# Side-chain swaps in a nanobody against a response regulator receiver domain

The target was a response regulator receiver domain-containing protein from Enterovirga rhinocerotis.

Target sequence: MKSAGSPPGVLVVDDEAIIRMELAMDLGELGFDVHEAHDVTGALAAIEAHPGIVGGVFDVHLNGDLTGYDLVRIVREKQPFFAVIMITGSGFLPPPGFDEQVLLSPKPVDSRRIALTMSAKLGLPDVA

Starting nanobody, numbered sequentially like the target: EVQLVESGGGLVQAGGSLRLSCVASGITLEGDLLAWYRQPPGNERDWVATIWQEDTQYADSVKGRFTVSRDNAKNTLYLQMNSLEPEDTATYYCWDNWDGIWGQGTLVTVSS

A model of the two together, with the target as the first chain:
């Protein structure tokens, strides 16, 4: 369900600029209001500034002390149904049970597959 | 149609072995995080094992006895269960994280 008068917001969080740009382009082509961050601090600031952000594509490995998993936990305290797709390139498995709460995509990133899946989760039409 | 179909369950005596299979149709398992869960009679579903690419992880209760694997050419996930104990009795389910789907389950009964 969308906010009245605006497209749903999605946040892309990855410290690799090319990956962020590819995801933002494919999400934007499907009609999302796309926001970007490269670390947890920037991501939280974006969500605070833009209440229309209802989903995100988060890299597990981010700079600093917190991971993409930590970001999901924090965001879902206020938005329990925040739609999340996680990206990870290492052989890093999520904690047991966490894998039921988020979709996981390996690297190399398939930005189109991710964007289409986010669109389906947030109820956007396939025609985009 | 997207489906996961488990097979290989049955009745086995303690100390025995079984190999479970989970065949996918309508999707490709390669690249997806896949898991086995089990639901003992009258209890909630418990995580058993996960495989993603080359990485595996196991619940403490099955570590060293169970092995999860996949055959991408056959689009099939496996669970090799050795040294079975009565507490391993459960319906076993396979799960594909990306597609968010479960199989129908296959019953494993371990008698003493």
């Amino acid at each position: 369900m969308k906010s009245a008068g605006s497209p749903p917001g999605v946040l892309v969080v990855d410290d690799e600029a090319i990956i962020r740009m590819e995801l933002a382009m494919d999400l934007g082509e499907l009609g999302f209001d796309v926001h970007e961050a490269h670390d947890v601090t920037g991501a939280l600031a974006a969500i605070e500034a833009h209440p229309g952000i209802v989903g995100g594509v988060f890299d597990v490995h981010l700079n600093g002390d917190l991971t993409g998993y930590d970001l999901v936990r924090i965001v879902r305290e206020k938005q329990p149904f925040f739609a999340v797709i996680m990206i990870t390139g290492s052989g890093f498995l999520p904690p047991p049970g966490f894998d039921e709460q988020v979709l996981l995509s390996p690297k190399p990133v398939d930005s189109r597959r991710i964007a289409l899946t986010m669109s389906a989760k947030l109820g956007l039409p396939d025609v985009a | 149609e997207v489906q996961l179909v488990e097979s290989g369950g049955g009745l086995v005596q303690a100390g025995g072995s079984l190999r479970l299979s989970c065949v996918a149709s309508g999707i490709t398992l390669e690249g997806d995080l896949l898991a086995w869960y089990r639901q003992p009679p009258g209890n909630e579903r418990d995580w058993v094992a996960t495989i993603w690419q080359e990485d595996t992880q196991y619940a403490d209760s099955v570590k060293g006895r169970f092995t999860v694997s996949r055959d991408n050419a056959k689009n099939t996930l496996y669970l090799q269960m050795n040294s079975l104990e009565p507490e391993d009795t459960a319906t076993y389910y396979c799960w594909d994280n990306w597609d968010g789907i479960w199989g129908q389950g296959t019953l494993v009964t371990v008698s003493s």

All structures and effects on binding described here are computed estimates, and none was measured.

## The binder's CDR loops

Round 1 changed the binder's Asp55 to Gly in CDR2 and Asn97 to Ala in CDR3. Predicted binding was weaker than for the starting design, which remained the baseline, the best design so far. Neither molecule could be placed reliably on the target, so contacts offered no explanation.

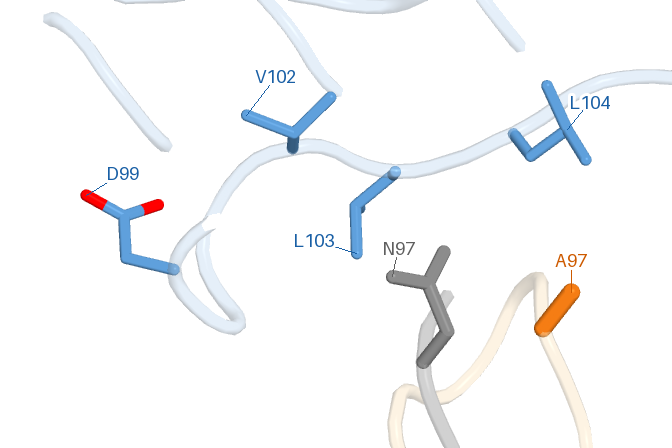
Asn97 to Ala near target Asp99 and Val102 to Leu104, with the old side chain gray, the new one orange and target residues blue. Dashes in these pictures mark polar contacts in a single prediction; the description keeps to bonds found in a majority of the models.

In round 2, Gly31 to Asp in CDR1 left predicted affinity about the same. The added negative charge brought no well-defined binding mode and was not kept.

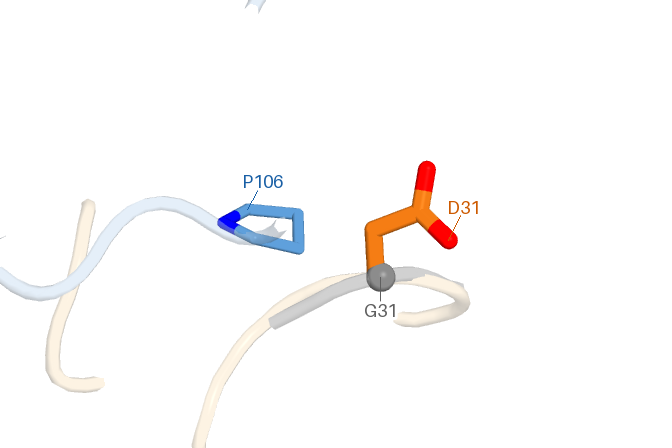
Gly31 to Asp beside target Pro106.

Round 3 combined Asp32 to Gly in CDR1 with Asp55 to Leu in CDR2, and the predicted effect was negative. Two acidic side chains were removed, but with the placement still uncertain, neither could be tied to the decline. Both swaps were dropped.

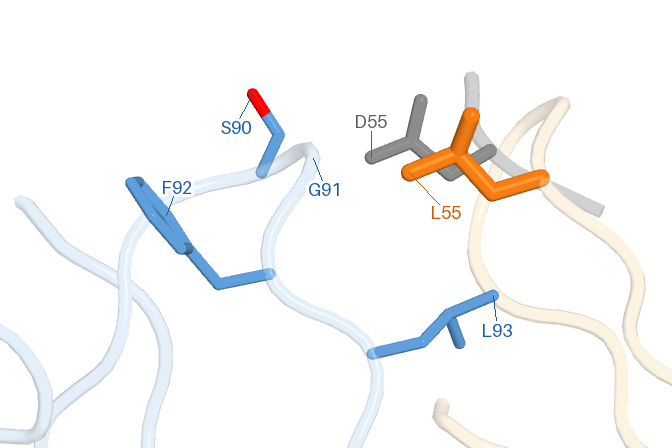
Asp55 to Leu near target Ser90, Gly91, Phe92 and Leu93.

With Gly100 to Gln in CDR3, round 4 was predicted to bind more tightly and became the baseline. The binder now settled into a defined position, with Gln100 resting against target Leu103. Glutamine supplies methylene groups that can cover a hydrophobic neighbor, and replacing a flexible glycine may also have steadied the loop.

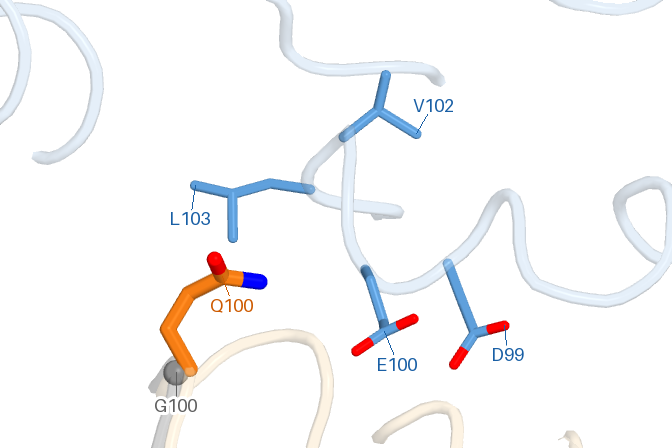
Gly100 to Gln with target Asp99, Glu100, Val102 and Leu103.

Round 5 tested Gln53 to Leu in CDR2, with essentially no change in predicted binding. Glutamine had lain against target Pro106, whereas leucine only grazed it, and binder Asn97 lost its packing with target Leu103. Extra hydrophobicity seemed to offer nothing here, and Gln53 stayed.

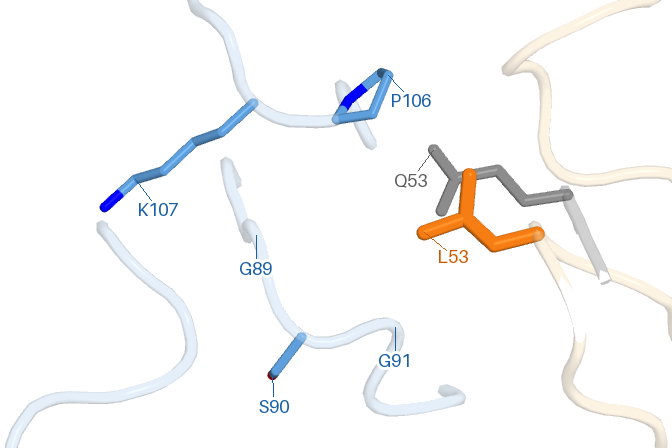
Gln53 to Leu near target Gly89 to Gly91, Pro106 and Lys107.

## CDR3, its neighbors and the target strand around Leu104

Round 6 paired Trp95 to His with Asn97 to Tyr, both in CDR3, and predicted affinity was much lower. Trp95 had hydrogen-bonded to target Asp99 and packed against Asp99 and Glu100. Asn97 had bonded to the backbone of target Asp99, Val102 and Leu104 while touching Leu103 and Leu104. The variant had no dependable placement and was discarded. Tyrosine is poorly shaped to replace a small amide against a backbone, though either swap could have been responsible.

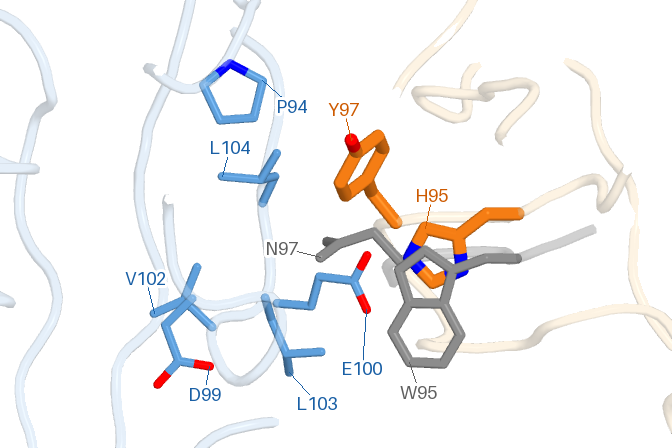
Asn97 to Tyr and Trp95 to His near target Asp99, Glu100 and Val102 to Leu104.

Thr56 to Tyr in CDR2 accompanied Trp95 to His and Trp98 to Glu in CDR3 in round 7. The predicted effect was strongly negative, and the binding mode became undefined. Thr56 had merely brushed target Leu93, but Trp98 had covered target Ile85, Leu103, Leu104, Ser105, Arg113, Ile114 and Thr117. A carboxylate would suit this largely nonpolar patch badly, although the loss of Trp95 may also have contributed. None of the swaps was kept.

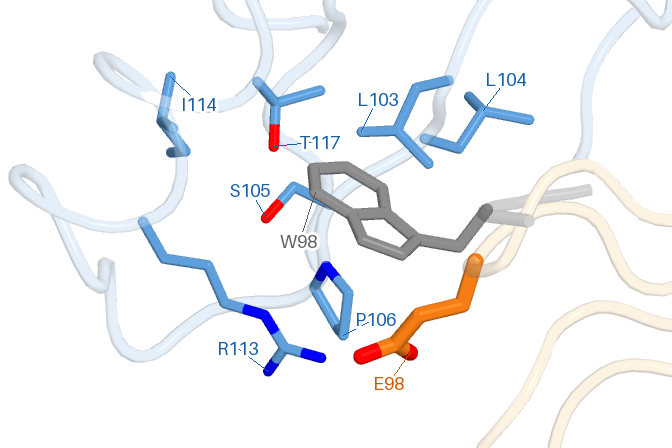
Trp98 to Glu with target Leu103 to Pro106, Arg113, Ile114 and Thr117.

In round 8, Leu33 to Arg in CDR1 gave weaker predicted binding. Arginine preserved leucine's packing on target Pro94 and Leu104 and turned its contact with target Asp99 into a salt bridge. However, binder Trp95 lost its hydrogen bond to that aspartate, and binder Asp55 lost its bond to the backbone of target Gly91. In this setting the ion pair apparently did not repay those losses, and the baseline stood.

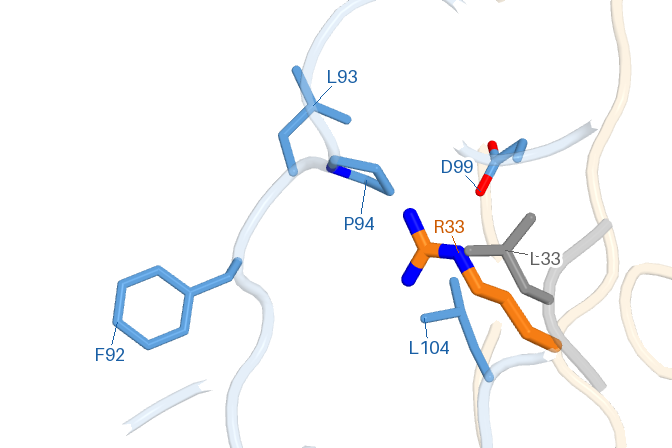
Leu33 to Arg near target Pro94, Asp99 and Leu104.

Round 9 made a single swap, Asn97 to Pro, and was predicted to bind far more weakly. No reliable placement remained, and Asn97 was retained. Proline has neither a side-chain amide nor a backbone NH, so it probably could not sustain the hydrogen bonds to the target's main chain.

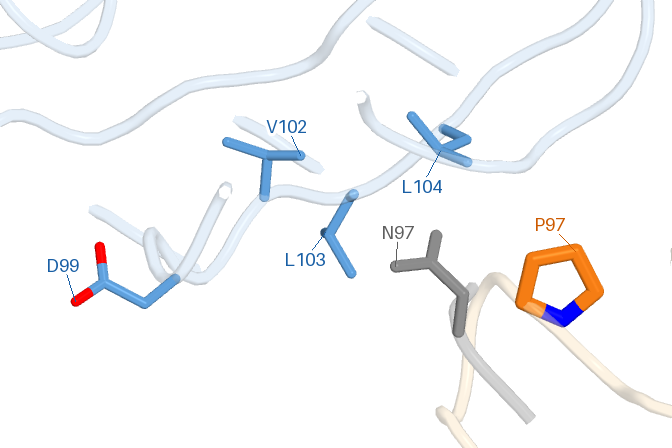
Asn97 to Pro beside target Asp99, Val102, Leu103 and Leu104.

## CDR1, CDR2 and the target surface from Thr88 to Pro106

Round 10 introduced Gly31 to Ile and Leu33 to Met in CDR1. Predicted affinity was higher, and both entered the baseline. Where glycine had scarcely reached target Pro106, isoleucine packed against it and target Arg113. Methionine kept the contacts with target Pro94 and Leu104 but not Asp99, and binder Trp95 lost its hydrogen bond to that aspartate. The added surface at position 31 was a plausible source of the gain, but the swaps were not tested separately.

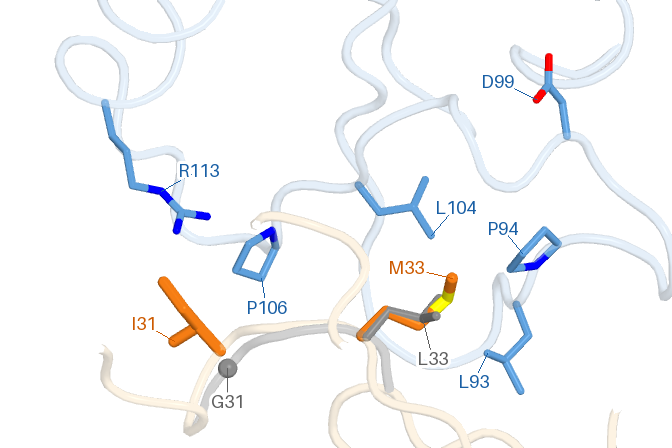
Leu33 to Met and Gly31 to Ile with target Pro94, Asp99, Leu104, Pro106 and Arg113.

Round 11 combined Met33 to Arg in CDR1 with Trp52 to Tyr and Asp55 to Leu in CDR2. Predicted binding was much stronger, and all three were carried forward. Arg33 packed on target Pro94 and Leu104 as methionine had, this time without a salt bridge. Tyr52 gave up tryptophan's contacts with target Leu93 and Ser105, kept those with Thr88, Leu104 and Pro106, and added a hydrogen bond to Thr88.

Leu55 traded aspartate's hydrogen bond to the backbone of target Gly91 for packing on that residue and stayed against Leu93. Binder Gln53 also gained a bond to the backbone of target Gly89. CDR2 seemed to fit the target's loop better, but no single swap could be credited. Arg33 and Leu55 had each appeared in a variant predicted to bind more weakly, so their value may depend on their neighbors.

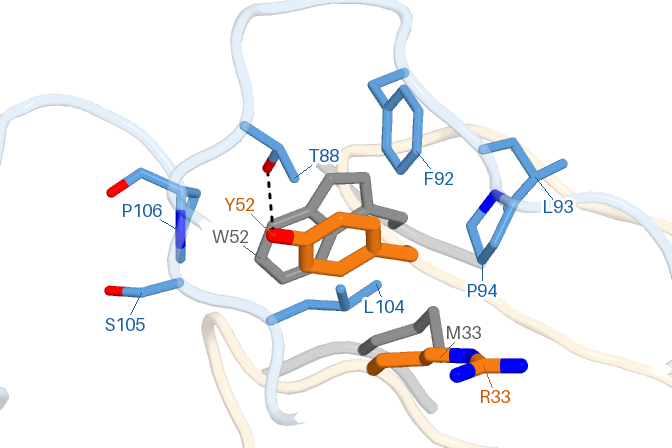
Trp52 to Tyr and Met33 to Arg near target Thr88, Leu93, Pro94, Leu104 and Pro106.

The swap in round 12 was Leu55 to Lys, and its predicted effect was negative. Lysine still touched target Gly91 but no longer Leu93. Leucine stayed, its branched, nonpolar tip presumably being a better partner for the target's leucine than a flexible, charged chain.

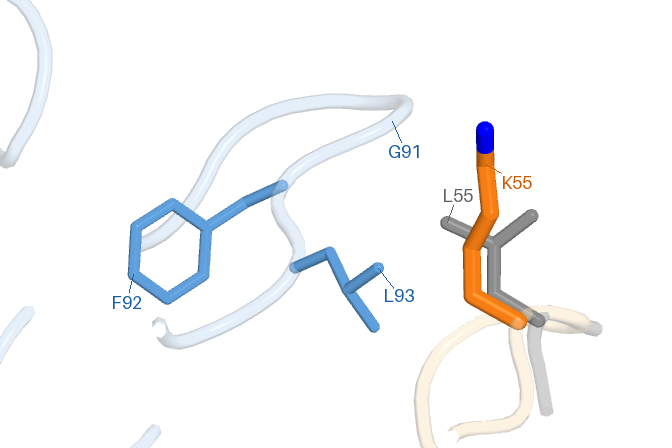
Leu55 to Lys beside target Gly91, Phe92 and Leu93.

Round 13 altered CDR2 with Tyr52 to Lys, Leu55 to Ile and Gln57 to Ala. Predicted affinity was far lower, and the baseline was unchanged. The variant could not be positioned with confidence. Besides removing the ring and hydroxyl of Tyr52, it reshaped the side chain against target Gly91 and Leu93 and truncated Gln57, which had lain on target Leu93 and Pro96. The separate costs were unresolved.

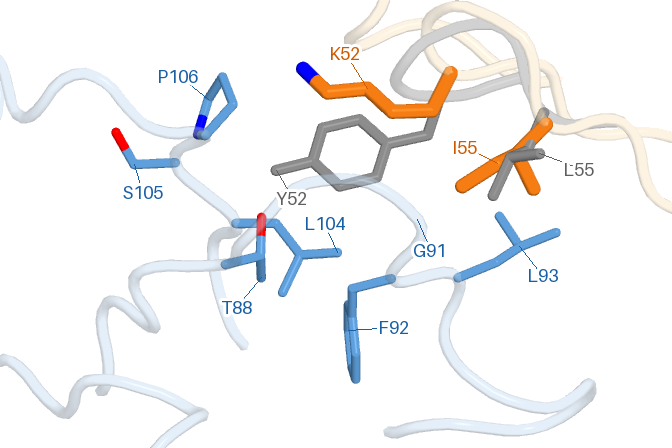
Tyr52 to Lys and Leu55 to Ile, laid onto the earlier design's pose, near target Thr88, Gly91, Leu93, Leu104 and Pro106.

## The target's strand edge and the helix at Arg113

In round 14, Asn97 to Met in CDR3 was predicted to bind much more weakly and was set aside. In the baseline, Asn97 hydrogen-bonded to the backbone of target Glu100, Val102 and Leu104 and touched Leu103. Methionine left the binding mode unresolved. Since it retains a backbone NH, unlike proline, the result suggested that the asparagine side chain itself mattered.

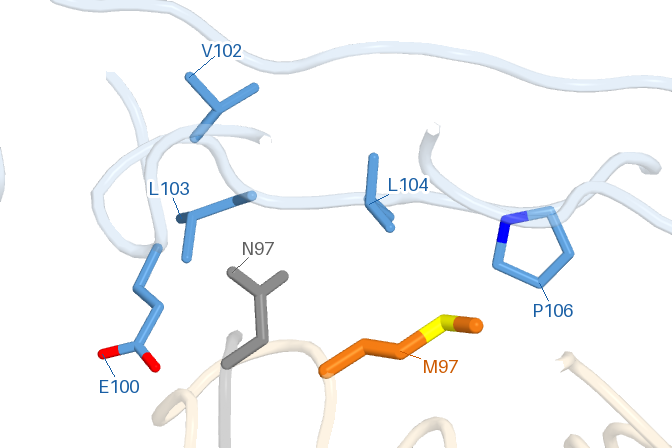
Asn97 to Met with target Glu100, Val102 to Leu104 and Pro106.

Gln53 to Ser in CDR2 and Asn97 to Tyr in CDR3 made up round 15. The predicted effect was again strongly negative, with no trustworthy placement, and neither was adopted. Gln53 had bonded to target Thr88 and the Gly89 backbone and packed on Pro106, a span serine is probably too short to cover. Still, losing Asn97 could have sufficed, given rounds 9 and 14.

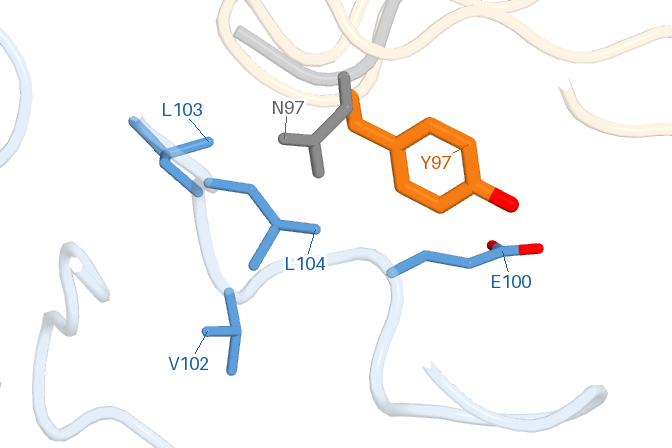
Asn97 to Tyr, laid onto the earlier design's pose, beside target Glu100 and Val102 to Leu104.

Round 16 changed Trp98 to Tyr in CDR3, and predicted binding was far weaker. Tyrosine kept the hydrogen bond to target Thr117 and most of the packing but did not reach target Ile85 or Ile114. Binder Ile31 also lost contact with target Arg113, and binder Trp47 and Gln57 with target Pro96. A new salt bridge from binder Asp99 to target Arg113 did not compensate. The patch appeared to need the larger indole ring, and Trp98 stayed.

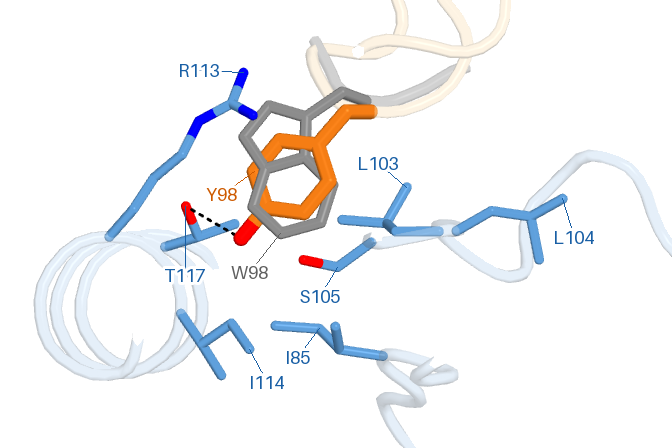
Trp98 to Tyr with target Ile85, Leu103 to Ser105, Arg113, Ile114 and Thr117.

With Asp32 to Lys in CDR1, round 17 had much lower predicted affinity and was not taken forward. Asp32 had formed a salt bridge with target Arg113. The charge reversal probably replaced attraction with repulsion, and the complex no longer had a clear arrangement.

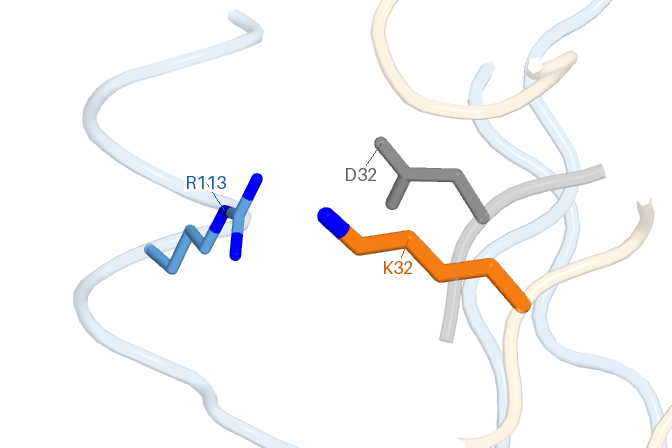
Asp32 to Lys beside target Arg113.

## The site around target Thr88

Round 18 tested Tyr52 to Lys alone, and the variant was predicted to bind far more weakly. Its placement was uncertain, and tyrosine was kept. Lysine lacks the flat ring that both tryptophan and tyrosine had laid against target Thr88, Leu104 and Pro106, and it would bring a charge to a largely nonpolar site. This swap could therefore have accounted for round 13.

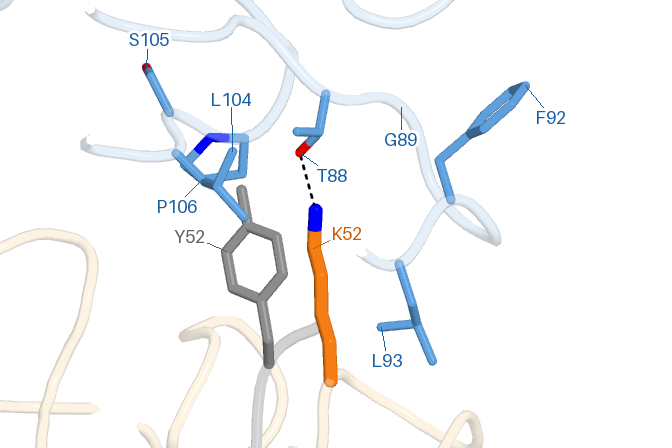
Tyr52 to Lys near target Thr88, Leu93, Leu104 and Pro106.

Round 19 paired Ile31 to Leu in CDR1 with Tyr52 to Thr in CDR2. The predicted effect was strongly negative, and both were rejected. The binder shifted, leaving Leu31 without a stable contact and Thr52 only skimming target Ser90. Binder Arg33 left target Pro94, and framework Tyr37 lost its hydrogen bond and packing with target Glu100.

New contacts formed from binder Trp47, Glu54 and Trp95 to target Leu93, Ser90 and Asp99, respectively, but did not make up the difference. Losing the ring at position 52 was a likely cause, although Leu31 was not tested alone.

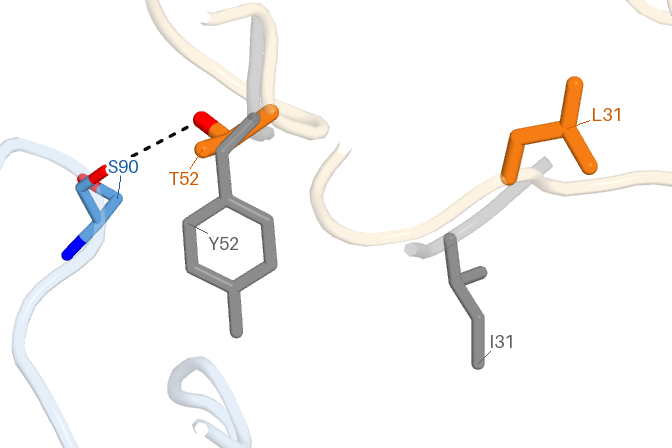
Tyr52 to Thr and Ile31 to Leu, with the old binder laid onto the new pose and target Ser90 drawn.

## The resulting interface

The best design came from round 11 and carried Gly31 to Ile, Leu33 to Arg, Trp52 to Tyr, Asp55 to Leu and Gly100 to Gln. It was predicted to bind far more tightly than the starting nanobody, with a confidently modelled interface.

Final sequence: EVQLVESGGGLVQAGGSLRLSCVASGITLEIDRLAWYRQPPGNERDWVATIYQELTQYADSVKGRFTVSRDNAKNTLYLQMNSLEPEDTATYYCWDNWDQIWGQGTLVTVSS

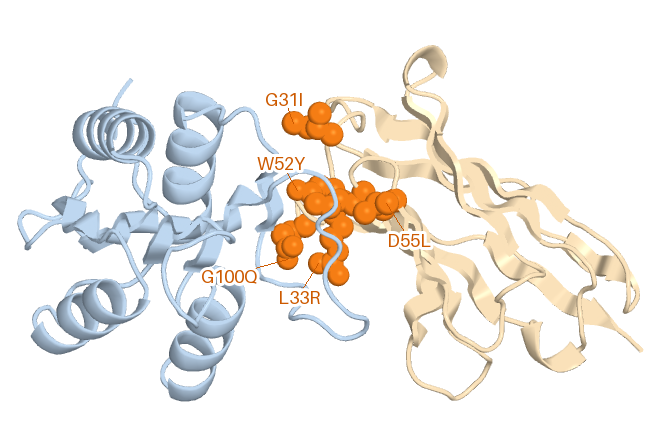
The whole final complex, with the target pale blue, the binder pale orange and side chains that differ from the start as orange spheres.

Against this target, the predictions favored four binder side chains most clearly. Asn97 offered a compact amide to the backbone of target Glu100, Val102 and Leu104. Trp98 spread a large ring between the target's strands and helix, reaching Ile85 and Ile114. Tyr52 covered target Leu104 and Pro106 while bonding to Thr88, and Asp32 supplied a negative charge opposite target Arg113.

Around these, the predictions favored glutamine over glycine at binder position 100, against target Leu103, and nonpolar leucine over lysine at position 55, against target Leu93. Support for binder Ile31 on target Pro106 and Arg33 on target Pro94 and Leu104 came only from combined swaps. Framework Tyr37 and Trp47 completed the interface at target Glu100 and Pro96 but were never varied.

The predictions argued against replacing binder Asn97, shrinking Trp98, removing the aromatic ring at position 52, or placing lysine at position 32 or 55. They also did not reward new salt bridges that came at the cost of existing packing or hydrogen bonds.